A nanobody on an SH3 domain-containing protein: which replacements help?

The target is an SH3 domain-containing protein from Helicobacter felis, and the sequence used here may be one domain of it.
Target sequence: QTPPPPAPPSTPPTPTAPAPQPVVTPQIKPIKPETPKFKTYIVVVNVLNVRALPNIHARVTQQLMHAQKVQVLEIKDGWGRTKRGWVFLDFLERVP
Starting nanobody, numbered like the target straight along its chain: QVQLQESGGGLVQAGGSLRLSCAASGSIFSNAIMDWDRQAPGKQRELVATIRLDGRTKYADSVKGRFTISRDNAKNTVYLQMNSLKPEDTAVYYCNAKTSGFPPGERTYWGQGTQVTVSS

Computed backbone of the complex, before any changes:
């Protein structure tokens, strides 16, 4: 009987990997972006922490409740930035 | 102290059924998404099934129609009913819970795993 596997990290830290950003433009946009719709998500747990930064050590600034809708403006390492702060995406479901 | 405890694994012939259970503490279960994962020898761990607090489920394609995940919130227990088992289902099956809220915040808890062996 094998021992259980080494415990996975209890919460994988989401290291913010700075993307090497090619500064490609001073380019012109060929057209005005006419569809800057943010993706809407719904909270699928009873209580979801909103944090000041996209990591588990950041201050919880508020909480969202089941079925609450939010728009996700940016995604980083499994976290979604909303107008209220950062939430862990595993607890959101995309809605059309 | 054990926070997730799996049971129900064993040896079964192909075509047979097993039911796995994972009992969790109420503090974990009350605000958690519950998953079953498996890891076969020489393979990466894969998600088998997930169930949310509202009862919505998702399954790996390889198990759809054969496996059913369910939760009993009054017993703080999640189940995996495995029917029509195949030798390819042989693996260690792990329960895990992903939490939010206060406390404990965003955390993932893992069970110890239970062996399922399907003989042909």
């Amino acid at each position: 009987q094998t021992p259980p596997p080494p415990a996975p990290p209890s919460t994988p830290p989401t290291p913010t990997a700075p993307a090497p950003q090619p500064v490609v433009t001073p380019q012109i946009k060929p057209i005005k972006p006419e569809t800057p719709k943010f993706k809407t998500y719904i909270v699928v747990v009873n209580v979801l922490n909103v944090r000041a930064l996209p990591n588990i050590h950041a201050r919880v600034t508020q909480q969202l409740m089941h079925a609450q809708k939010v728009q996700v403006l940016e995604i980083k390492d499994g976290w979604g930035r909303t107008k209220r702060g950062w939430v862990f995406l595993d607890f959101l479901e995309r809605v059309p | 102290q054990v926070q997730l405890q799996e049971s129900g694994g064993g040896l079964v012939q192909a075509g047979g059924s097993l039911r796995l259970s994972c009992a969790a503490s109420g503090s974990i279960f009350s605000n958690a998404i519950m998953d079953w994962d498996r890891q076969a020898p020489g393979k990466q761990r894969e998600l088998v099934a997930t169930i949310r607090l509202d009862g919505r489920t998702k399954y790996a394609d390889s198990v759809k129609g054969r496996f059913t995940i369910s939760r009993d919130n009054a017993k703080n227990t999640v189940y995996l009913q495995m029917n029509s088992l195949k030798p390819e289902d042989t693996a260690v099956y792990y329960c895990n819970a992903k939490t939010s809220g206060f406390p404990p915040g965003e955390r993932t808890y893992w069970g110890q795993g239970t062996q399922v062996t399907v003989s042909s």
All structures and effects described here were computed, the effects from scores of the modelled interface, and nothing was measured by experiment.

What happens when a proline enters the first binding loop? The first trial makes S30P and T57A together on the parent, our name for the best design so far, which for now is the starting nanobody. Ser30 uses its backbone to hydrogen-bond the target's Asn46, while Thr57, by the second loop, has no steady contact with the target. The pair is predicted to destabilize the complex. Yet Pro30 still makes the backbone hydrogen bond, and Ala57 touches nothing, as before. The pose shifts, but these contacts do not explain the loss, and neither replacement can be blamed alone. The parent stays.

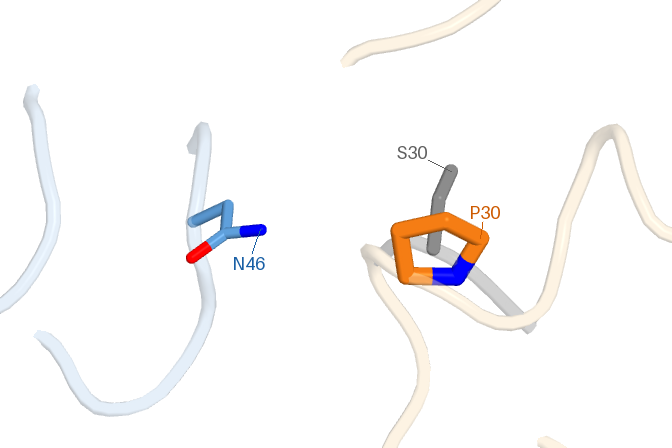
S30P beside the target's Asn46, with the old side chain gray, the new one orange and the target blue; the old binder is laid onto the new pose. In every panel, a dashed line is a polar contact in that particular model; the description keeps to bonds found in a majority of the models.

Can the second loop do without a charge at its edge? This trial combines R56P with T99I. The binder's Arg56 forms a salt bridge with the target's Glu93, and Thr99, in the third loop, only grazes Phe91. Computed binding goes down. Pro56 has no steady contact, and Ile99 touches Phe91 as lightly as Thr99 did. Elsewhere, the binder's Asp54 reaches His66, Glu106 meets Phe91, and the backbone of Gly101 trades Asn49 for Gln63. Proline carries no charge to pair with Glu93, which probably contributes to the loss, though T99I came along too. The parent is unchanged.

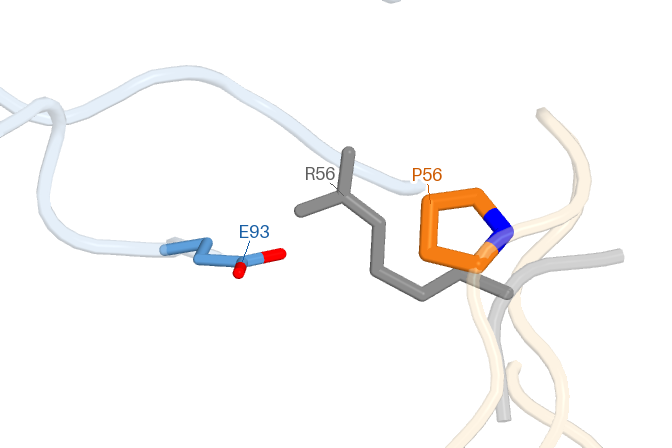
R56P and the target's Glu93.

What if all three loops change at once, through I33M, L53R and G101Y? Ile33 rests on the target's Val45 and Phe91, Leu53 sits against Val45 and Asn46, and Gly101 hydrogen-bonds Asn49 through its backbone. The trio is predicted to destabilize the complex severely. The model no longer settles on a trustworthy pose, so there are no new contacts to read. One likely factor is L53R, which puts a charge where an oily side chain met Val45, but the trial cannot separate the three. The parent remains the starting design.

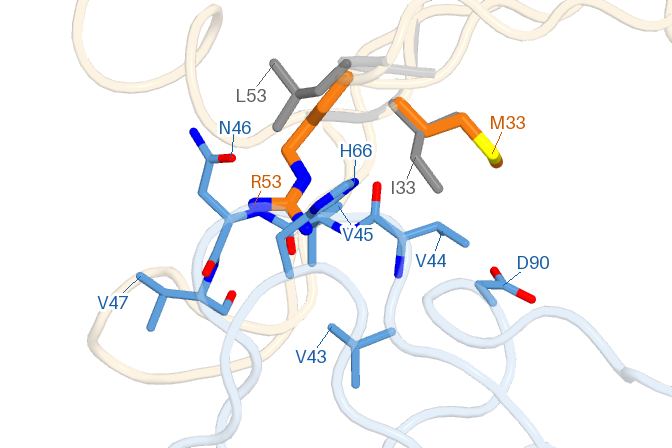
I33M and L53R near the target's Val43, Val44, Val45, Asn46, Val47, His66 and Asp90, with the variant laid onto the earlier design's pose.

Is Pro30 a problem by itself? Now S30P is made alone, again replacing the serine whose backbone bonds to the target's Asn46. Computed binding goes down here as well, so the replacement is unfavorable without T57A. This time the placement is uncertain, and the fate of the hydrogen bond cannot be read. Proline stiffens a chain, which may suit this loop poorly, but that is only an inference. Ser30 stays in the parent.

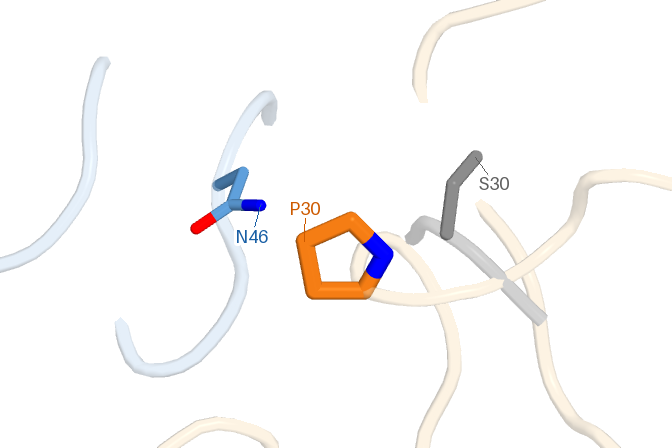
S30P and the target's Asn46, with the variant laid onto the earlier design's pose.

How much does the third loop depend on its small residues? This trial joins S100A, G101D and G105D. The side chain of Ser100 hydrogen-bonds the backbone of the target's Asn49, and the residue also lies against Leu48 and Phe91. Gly101 offers Asn49 a backbone hydrogen bond, and Gly105 comes only lightly near Asn49 and Arg51. The combination is predicted to destabilize the complex by a wide margin, with no dependable pose. Alanine has no hydroxyl with which to replace serine's hydrogen bond, a plausible part of the loss, but two new negative charges arrived with it. The parent stands.

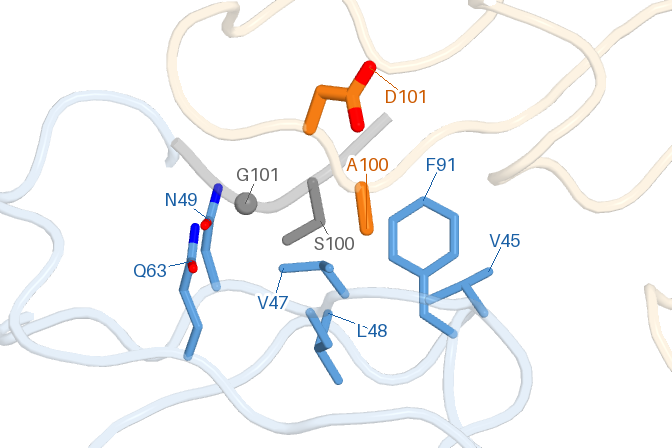
S100A and G101D with the target's Val45, Val47, Leu48, Asn49, Gln63 and Phe91.

Does an oily residue at 53 survive a change of shape? L53I keeps the character of Leu53, which meets the target's Val45 and Asn46, while G101I gives a bulky side chain to the glycine whose backbone bonds to Asn49. Computed binding goes down steeply, and the complex has no reliable pose. Because isoleucine is as oily as leucine, the added bulk at 101 is the likelier source of trouble, though the pair was never split. The parent keeps both original residues.

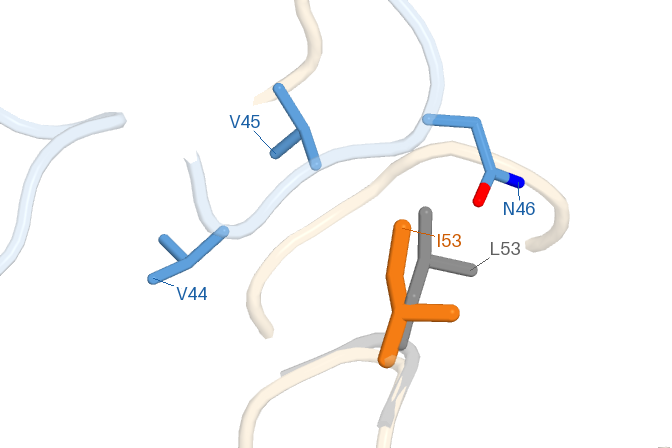
L53I near the target's Val44, Val45 and Asn46.

Could position 100 keep its hydroxyl and gain a little bulk? S100T does that, and T108I comes with it. Ser100 touches the target's Leu48 and Phe91 and hydrogen-bonds the backbone of Asn49; Thr108, farther along the third loop, has no steady contact. The pair is predicted to stabilize the complex. Thr100 keeps every one of those contacts, Ile108 now lies against the target's Pro9, and the binder's Phe102 gains Val47 as the pose shifts. Threonine's extra methyl group may fill space beside oily neighbors, but the credit belongs to the pair. Thr100 and Ile108 are carried forward in a new parent.

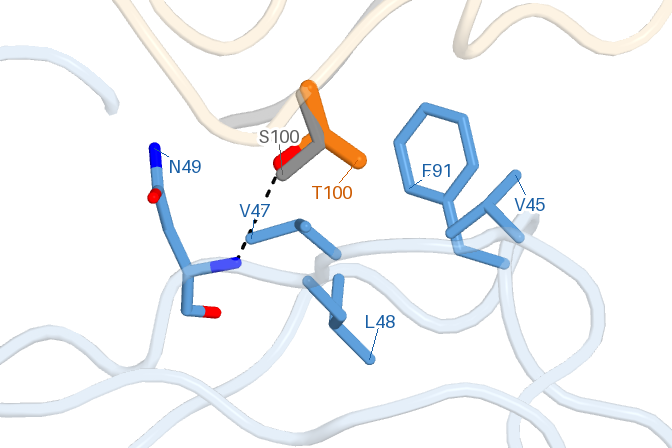
S100T with the target's Val45, Val47, Leu48, Asn49 and Phe91.

What if serine returns at 100 while the other two loops change? The trial is I33V, R52E and T100S. In the new parent, Ile33 meets the target's Val45 and Phe91, Arg52 lies on Val44 and pairs with Glu93, and Thr100 has the contacts just described. The trio is predicted to destabilize the complex strongly, and its pose cannot be trusted. R52E sets a negative charge toward the negative Glu93, so repulsion is a reasonable suspect, without clearing the other two. The parent holds.

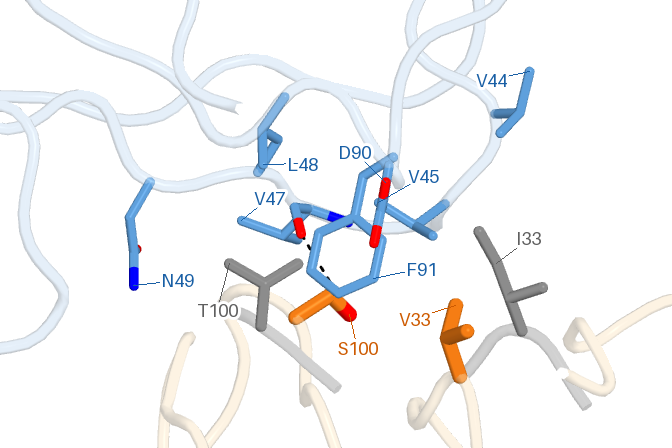
T100S and I33V with the target's Val44, Val45, Val47, Leu48, Asn49, Asp90 and Phe91.

Can proline stand in for the oily residue of the first loop? Here I33P is made alone, removing the isoleucine that sits on the target's Val45 and Phe91. Computed binding goes down by a large amount, and this time the effect belongs to one replacement. No confident placement remains to show what Pro33 touches. Proline is smaller than isoleucine and restricts the backbone, and either feature could spoil the fit. Ile33 stays.

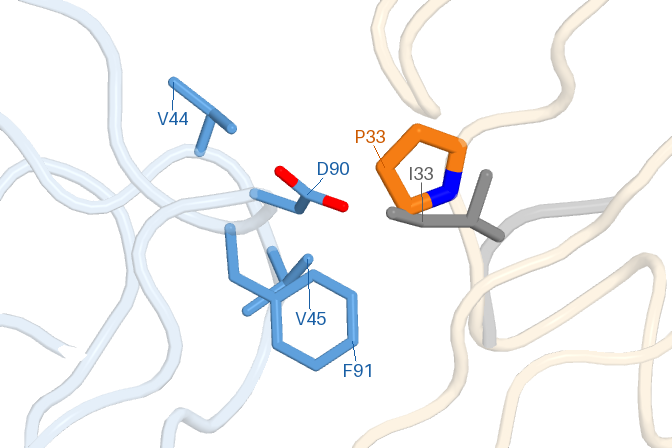
I33P with the target's Val44, Val45, Asp90 and Phe91.

Is the oily part of Arg52 enough without its charge? R52L tests this alongside G101S and R107K. Arg52 covers the target's Val44 and forms a salt bridge with Glu93; Gly101 just brushes Val47, Asn49 and Gln63; Arg107 has no steady contact. Together they are predicted to destabilize the complex severely, and the modelled arrangement is unreliable. Leucine could still lie on Val44 but cannot pair with Glu93, which may matter here. The other replacements keep that from being proved, and the parent is retained.

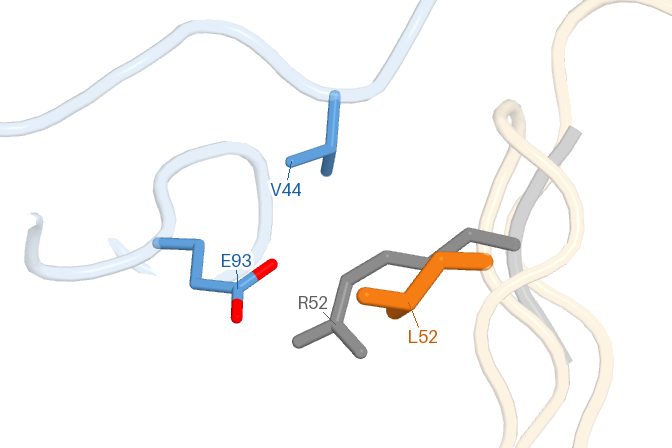
R52L with the target's Val44 and Glu93, with the variant laid onto the earlier design's pose.

Proline has now appeared at 30, 33 and 56; what does it do at 53? L53P, made alone, replaces the leucine that touches the target's Val45 and Asn46. This one is predicted to stabilize the complex. Pro53 keeps Val45 but gives up Asn46, which the binder's Asn31 now meets instead, while Asp54 both touches and hydrogen-bonds His66. A compact, fairly oily proline can still suit Val45, and its stiffness may help the loop hold a useful shape. Pro53 joins Thr100 and Ile108 in the parent.

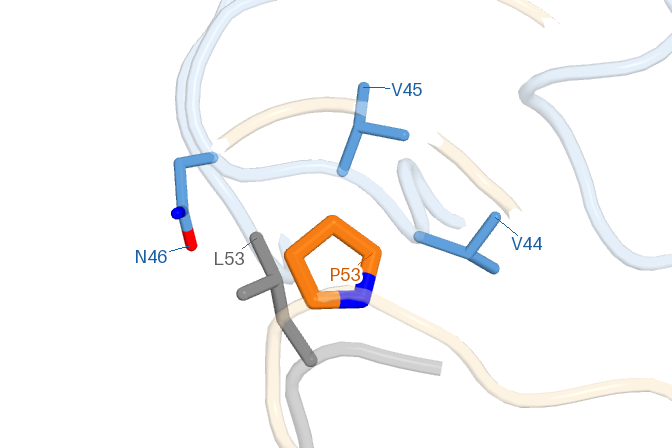
L53P with the target's Val44, Val45 and Asn46.

What if the second loop loses its arginine and the third loop turns oilier? R52S removes the side chain that lies on the target's Val44 and pairs with Glu93. T100L removes the one that bonds to the backbone of Asn49 and sits on Leu48 and Phe91. Computed binding goes down heavily, with no trustworthy pose. Serine cannot form the salt bridge and leucine cannot form the hydrogen bond, so both losses may count, in shares unknown. The parent is kept.

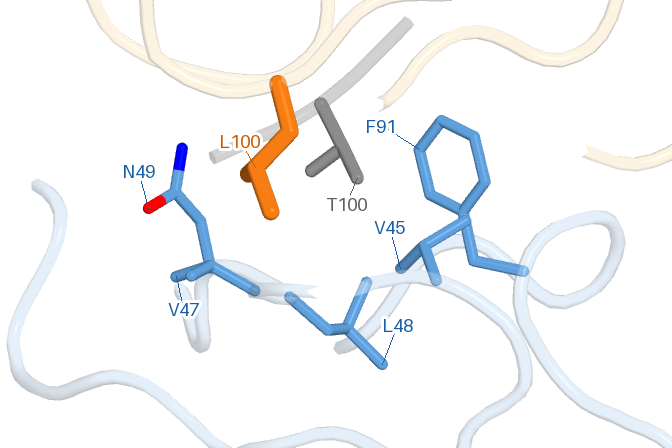
T100L with the target's Val45, Val47, Leu48, Asn49 and Phe91.

Would longer polar side chains find new partners? The trial is S30N with G101Q. In the current parent, Ser30 is only lightly in touch with the target's Asn46, and the backbone of Gly101 hydrogen-bonds Gln63. The pair is predicted to destabilize the complex greatly, and its pose is too uncertain to show any new bonds. Glutamine is far bulkier than glycine, so crowding at 101 is a fair guess. Still, S30N was never tried alone, and the parent keeps Ser30 and Gly101.

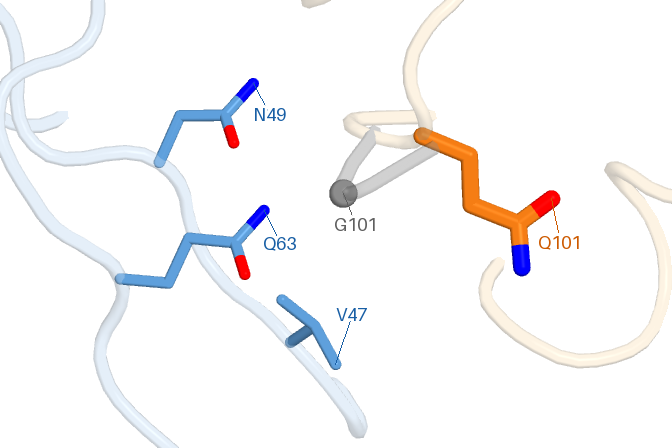
G101Q with the target's Val47, Asn49 and Gln63.

How much rests on the charged residues of the third loop? K98G removes a lysine that pairs with the target's Asp90 and lies on Phe91. E106F removes a glutamate that hydrogen-bonds Asn49, pairs with Arg51 and touches Trp79. Computed binding goes down a great deal. The model does propose a pose, but a different one: Gly98 merely skims Asn46, and Phe106 lies against His66. Neither new side chain can form the old salt bridges, a likely reason for the change, though the two losses cannot be weighed separately. Lys98 and Glu106 remain.

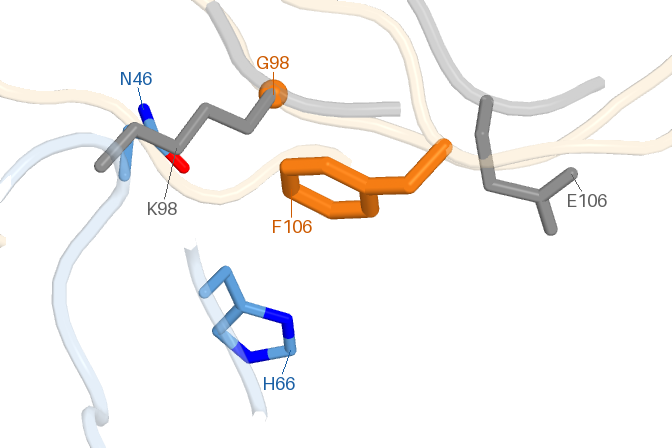
E106F and K98G with the target's Asn46 and His66, with the old binder laid onto the new pose.

What happens when two oily residues shrink and a charge appears between them? I33S, G101E and I108A are made together. Ile33 sits on the target's Val45 and Phe91, the backbone of Gly101 bonds to Gln63, and Ile108 has just a slight touch on Ser10. The trio is predicted to destabilize the complex strongly, leaving no reliable pose. A small polar serine is a poor match for Val45 and Phe91, which may be one cause among three. The parent does not change.

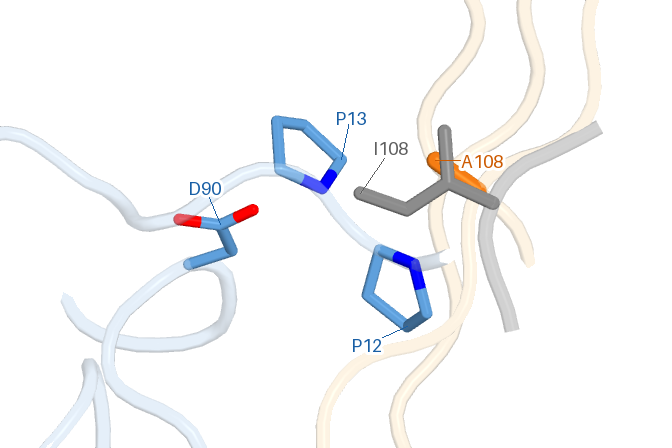
I108A with the target's Pro12, Pro13 and Asp90, with the variant laid onto the earlier design's pose.

Does it help to keep a positive charge at 52? R52K does so, again beside T100L. Arg52 has its salt bridge to the target's Glu93 and its contact with Val44, while Thr100 has its hydrogen bond to the backbone of Asn49. Computed binding still goes down far, and the pose is not dependable. Since lysine retains the charge, T100L may be the heavier burden, because leucine has no hydroxyl. No trial tests either one alone, so Arg52 and Thr100 stay.

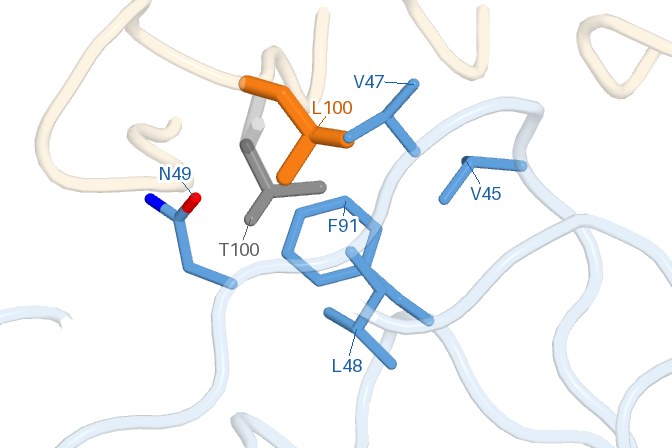
T100L with the target's Val45, Val47, Leu48, Asn49 and Phe91, with the variant laid onto the earlier design's pose.

Can a large aromatic ring take over at 100? T100W arrives with P53V and K58E. Thr100 holds the contacts already described, Pro53 touches the target's Val45, and Lys58 forms a salt bridge with Glu93. The set is predicted to destabilize the complex severely, with no pose worth reading. K58E turns an attraction to Glu93 into a likely repulsion, but the bulky tryptophan and the loss of Pro53 may matter as well. All three parent residues are kept.

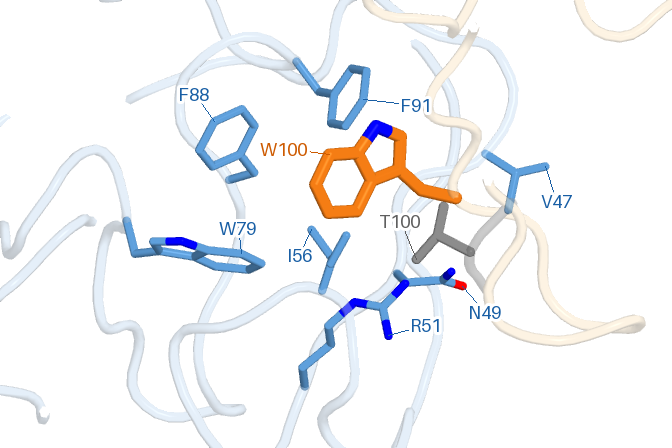
T100W with the target's Val47, Asn49, Arg51, Ile56, Trp79, Phe88 and Phe91.

The target's Arg51 is positive, so could more negative charge nearby be useful? T100E and G101E try it, replacing the threonine bound to the backbone of Asn49 and the glycine whose backbone bonds to Gln63. Computed binding goes down sharply, even though Glu100 does form a salt bridge with Arg51, hydrogen-bonds Asn49 and touches Phe91. Glu101 scarcely reaches Asn49. Meanwhile Lys98 loses its salt bridge with Asp90, Phe102 loses Val47, and Glu106 loses its hydrogen bond to Asn49. Crowding negative charges beside Glu106 may cost more than the new pairing returns. The parent stays put.

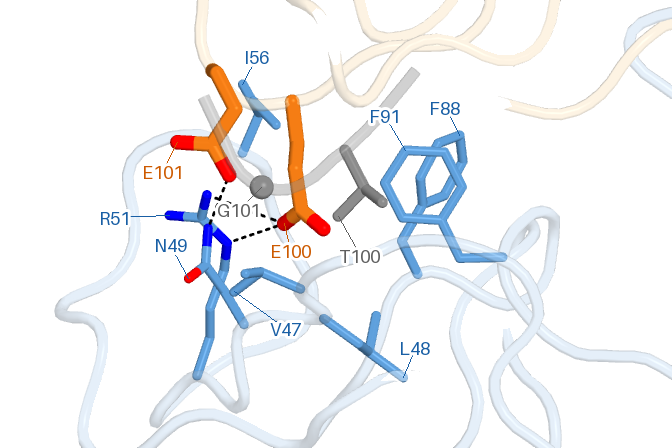
T100E and G101E with the target's Val47, Leu48, Asn49, Arg51, Ile56, Phe88 and Phe91.

What if the second loop sheds charge instead? D54N, R56N and I108T are made together. Asp54 touches and hydrogen-bonds the target's His66, Arg56 no longer has a steady contact, and Ile108 only skims Ser10. The trio is predicted to stabilize the complex. Asn54 keeps both contacts with His66, Asn56 comes lightly near Glu93, and Thr108, the starting residue restored, touches nothing steadily. Lys98 loses its salt bridge with Asp90, and the binder's Trp110 loses Pro8. Asparagine can hydrogen-bond without a charge, which fits what is kept at His66, but the contacts do not explain the gain. The three replacements are carried forward together.

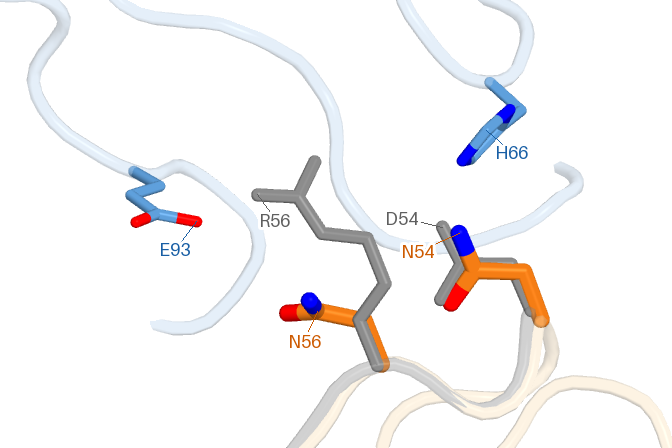
D54N and R56N with the target's His66 and Glu93, with the old binder laid onto the new pose.

This parent is the overall best. It differs from the starting nanobody by L53P, D54N, R56N and S100T, and its computed binding is far better than the start's, with a confidently modelled interface.
Final nanobody: QVQLQESGGGLVQAGGSLRLSCAASGSIFSNAIMDWDRQAPGKQRELVATIRPNGNTKYADSVKGRFTISRDNAKNTVYLQMNSLKPEDTAVYYCNAKTTGFPPGERTYWGQGTQVTVSS

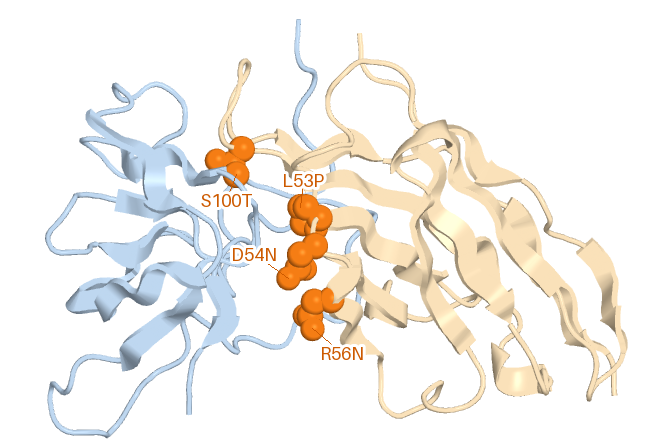
The whole final complex, with the target pale blue, the binder pale orange and the side chains that differ from the start as orange spheres.

What, then, does this target want from a binder? In the first loop, the predictions favor isoleucine at 33, against the target's Val45 and Phe91; proline alone is strongly unfavorable there, and methionine, valine and serine appear only in losing combinations. Beside it, Asn31 binds Asn46 and Val47, and proline at 30 is best avoided.

In the second loop, the predictions favor a compact proline at 53, touching Val45, the clearest single gain. Positive side chains at 52 and 58 face Glu93, so negative ones there look unwise. Asparagine at 54 can hold His66, though its own share of the gain is unknown.

In the third loop, position 100 appears to want a small side chain with a hydroxyl, able to bond to the backbone of Asn49 while lying on Leu48 and Phe91. Threonine came in with a gain, while alanine, leucine, tryptophan and glutamate all came in with large losses, always in company. Glycine at 101 is safest left alone, since every replacement tried there belonged to a heavy loss, though none was tested singly. Lysine at 98, near Asp90 and Phe91, and glutamate at 106, pairing with Arg51, also look worth keeping, on the evidence of one joint trial.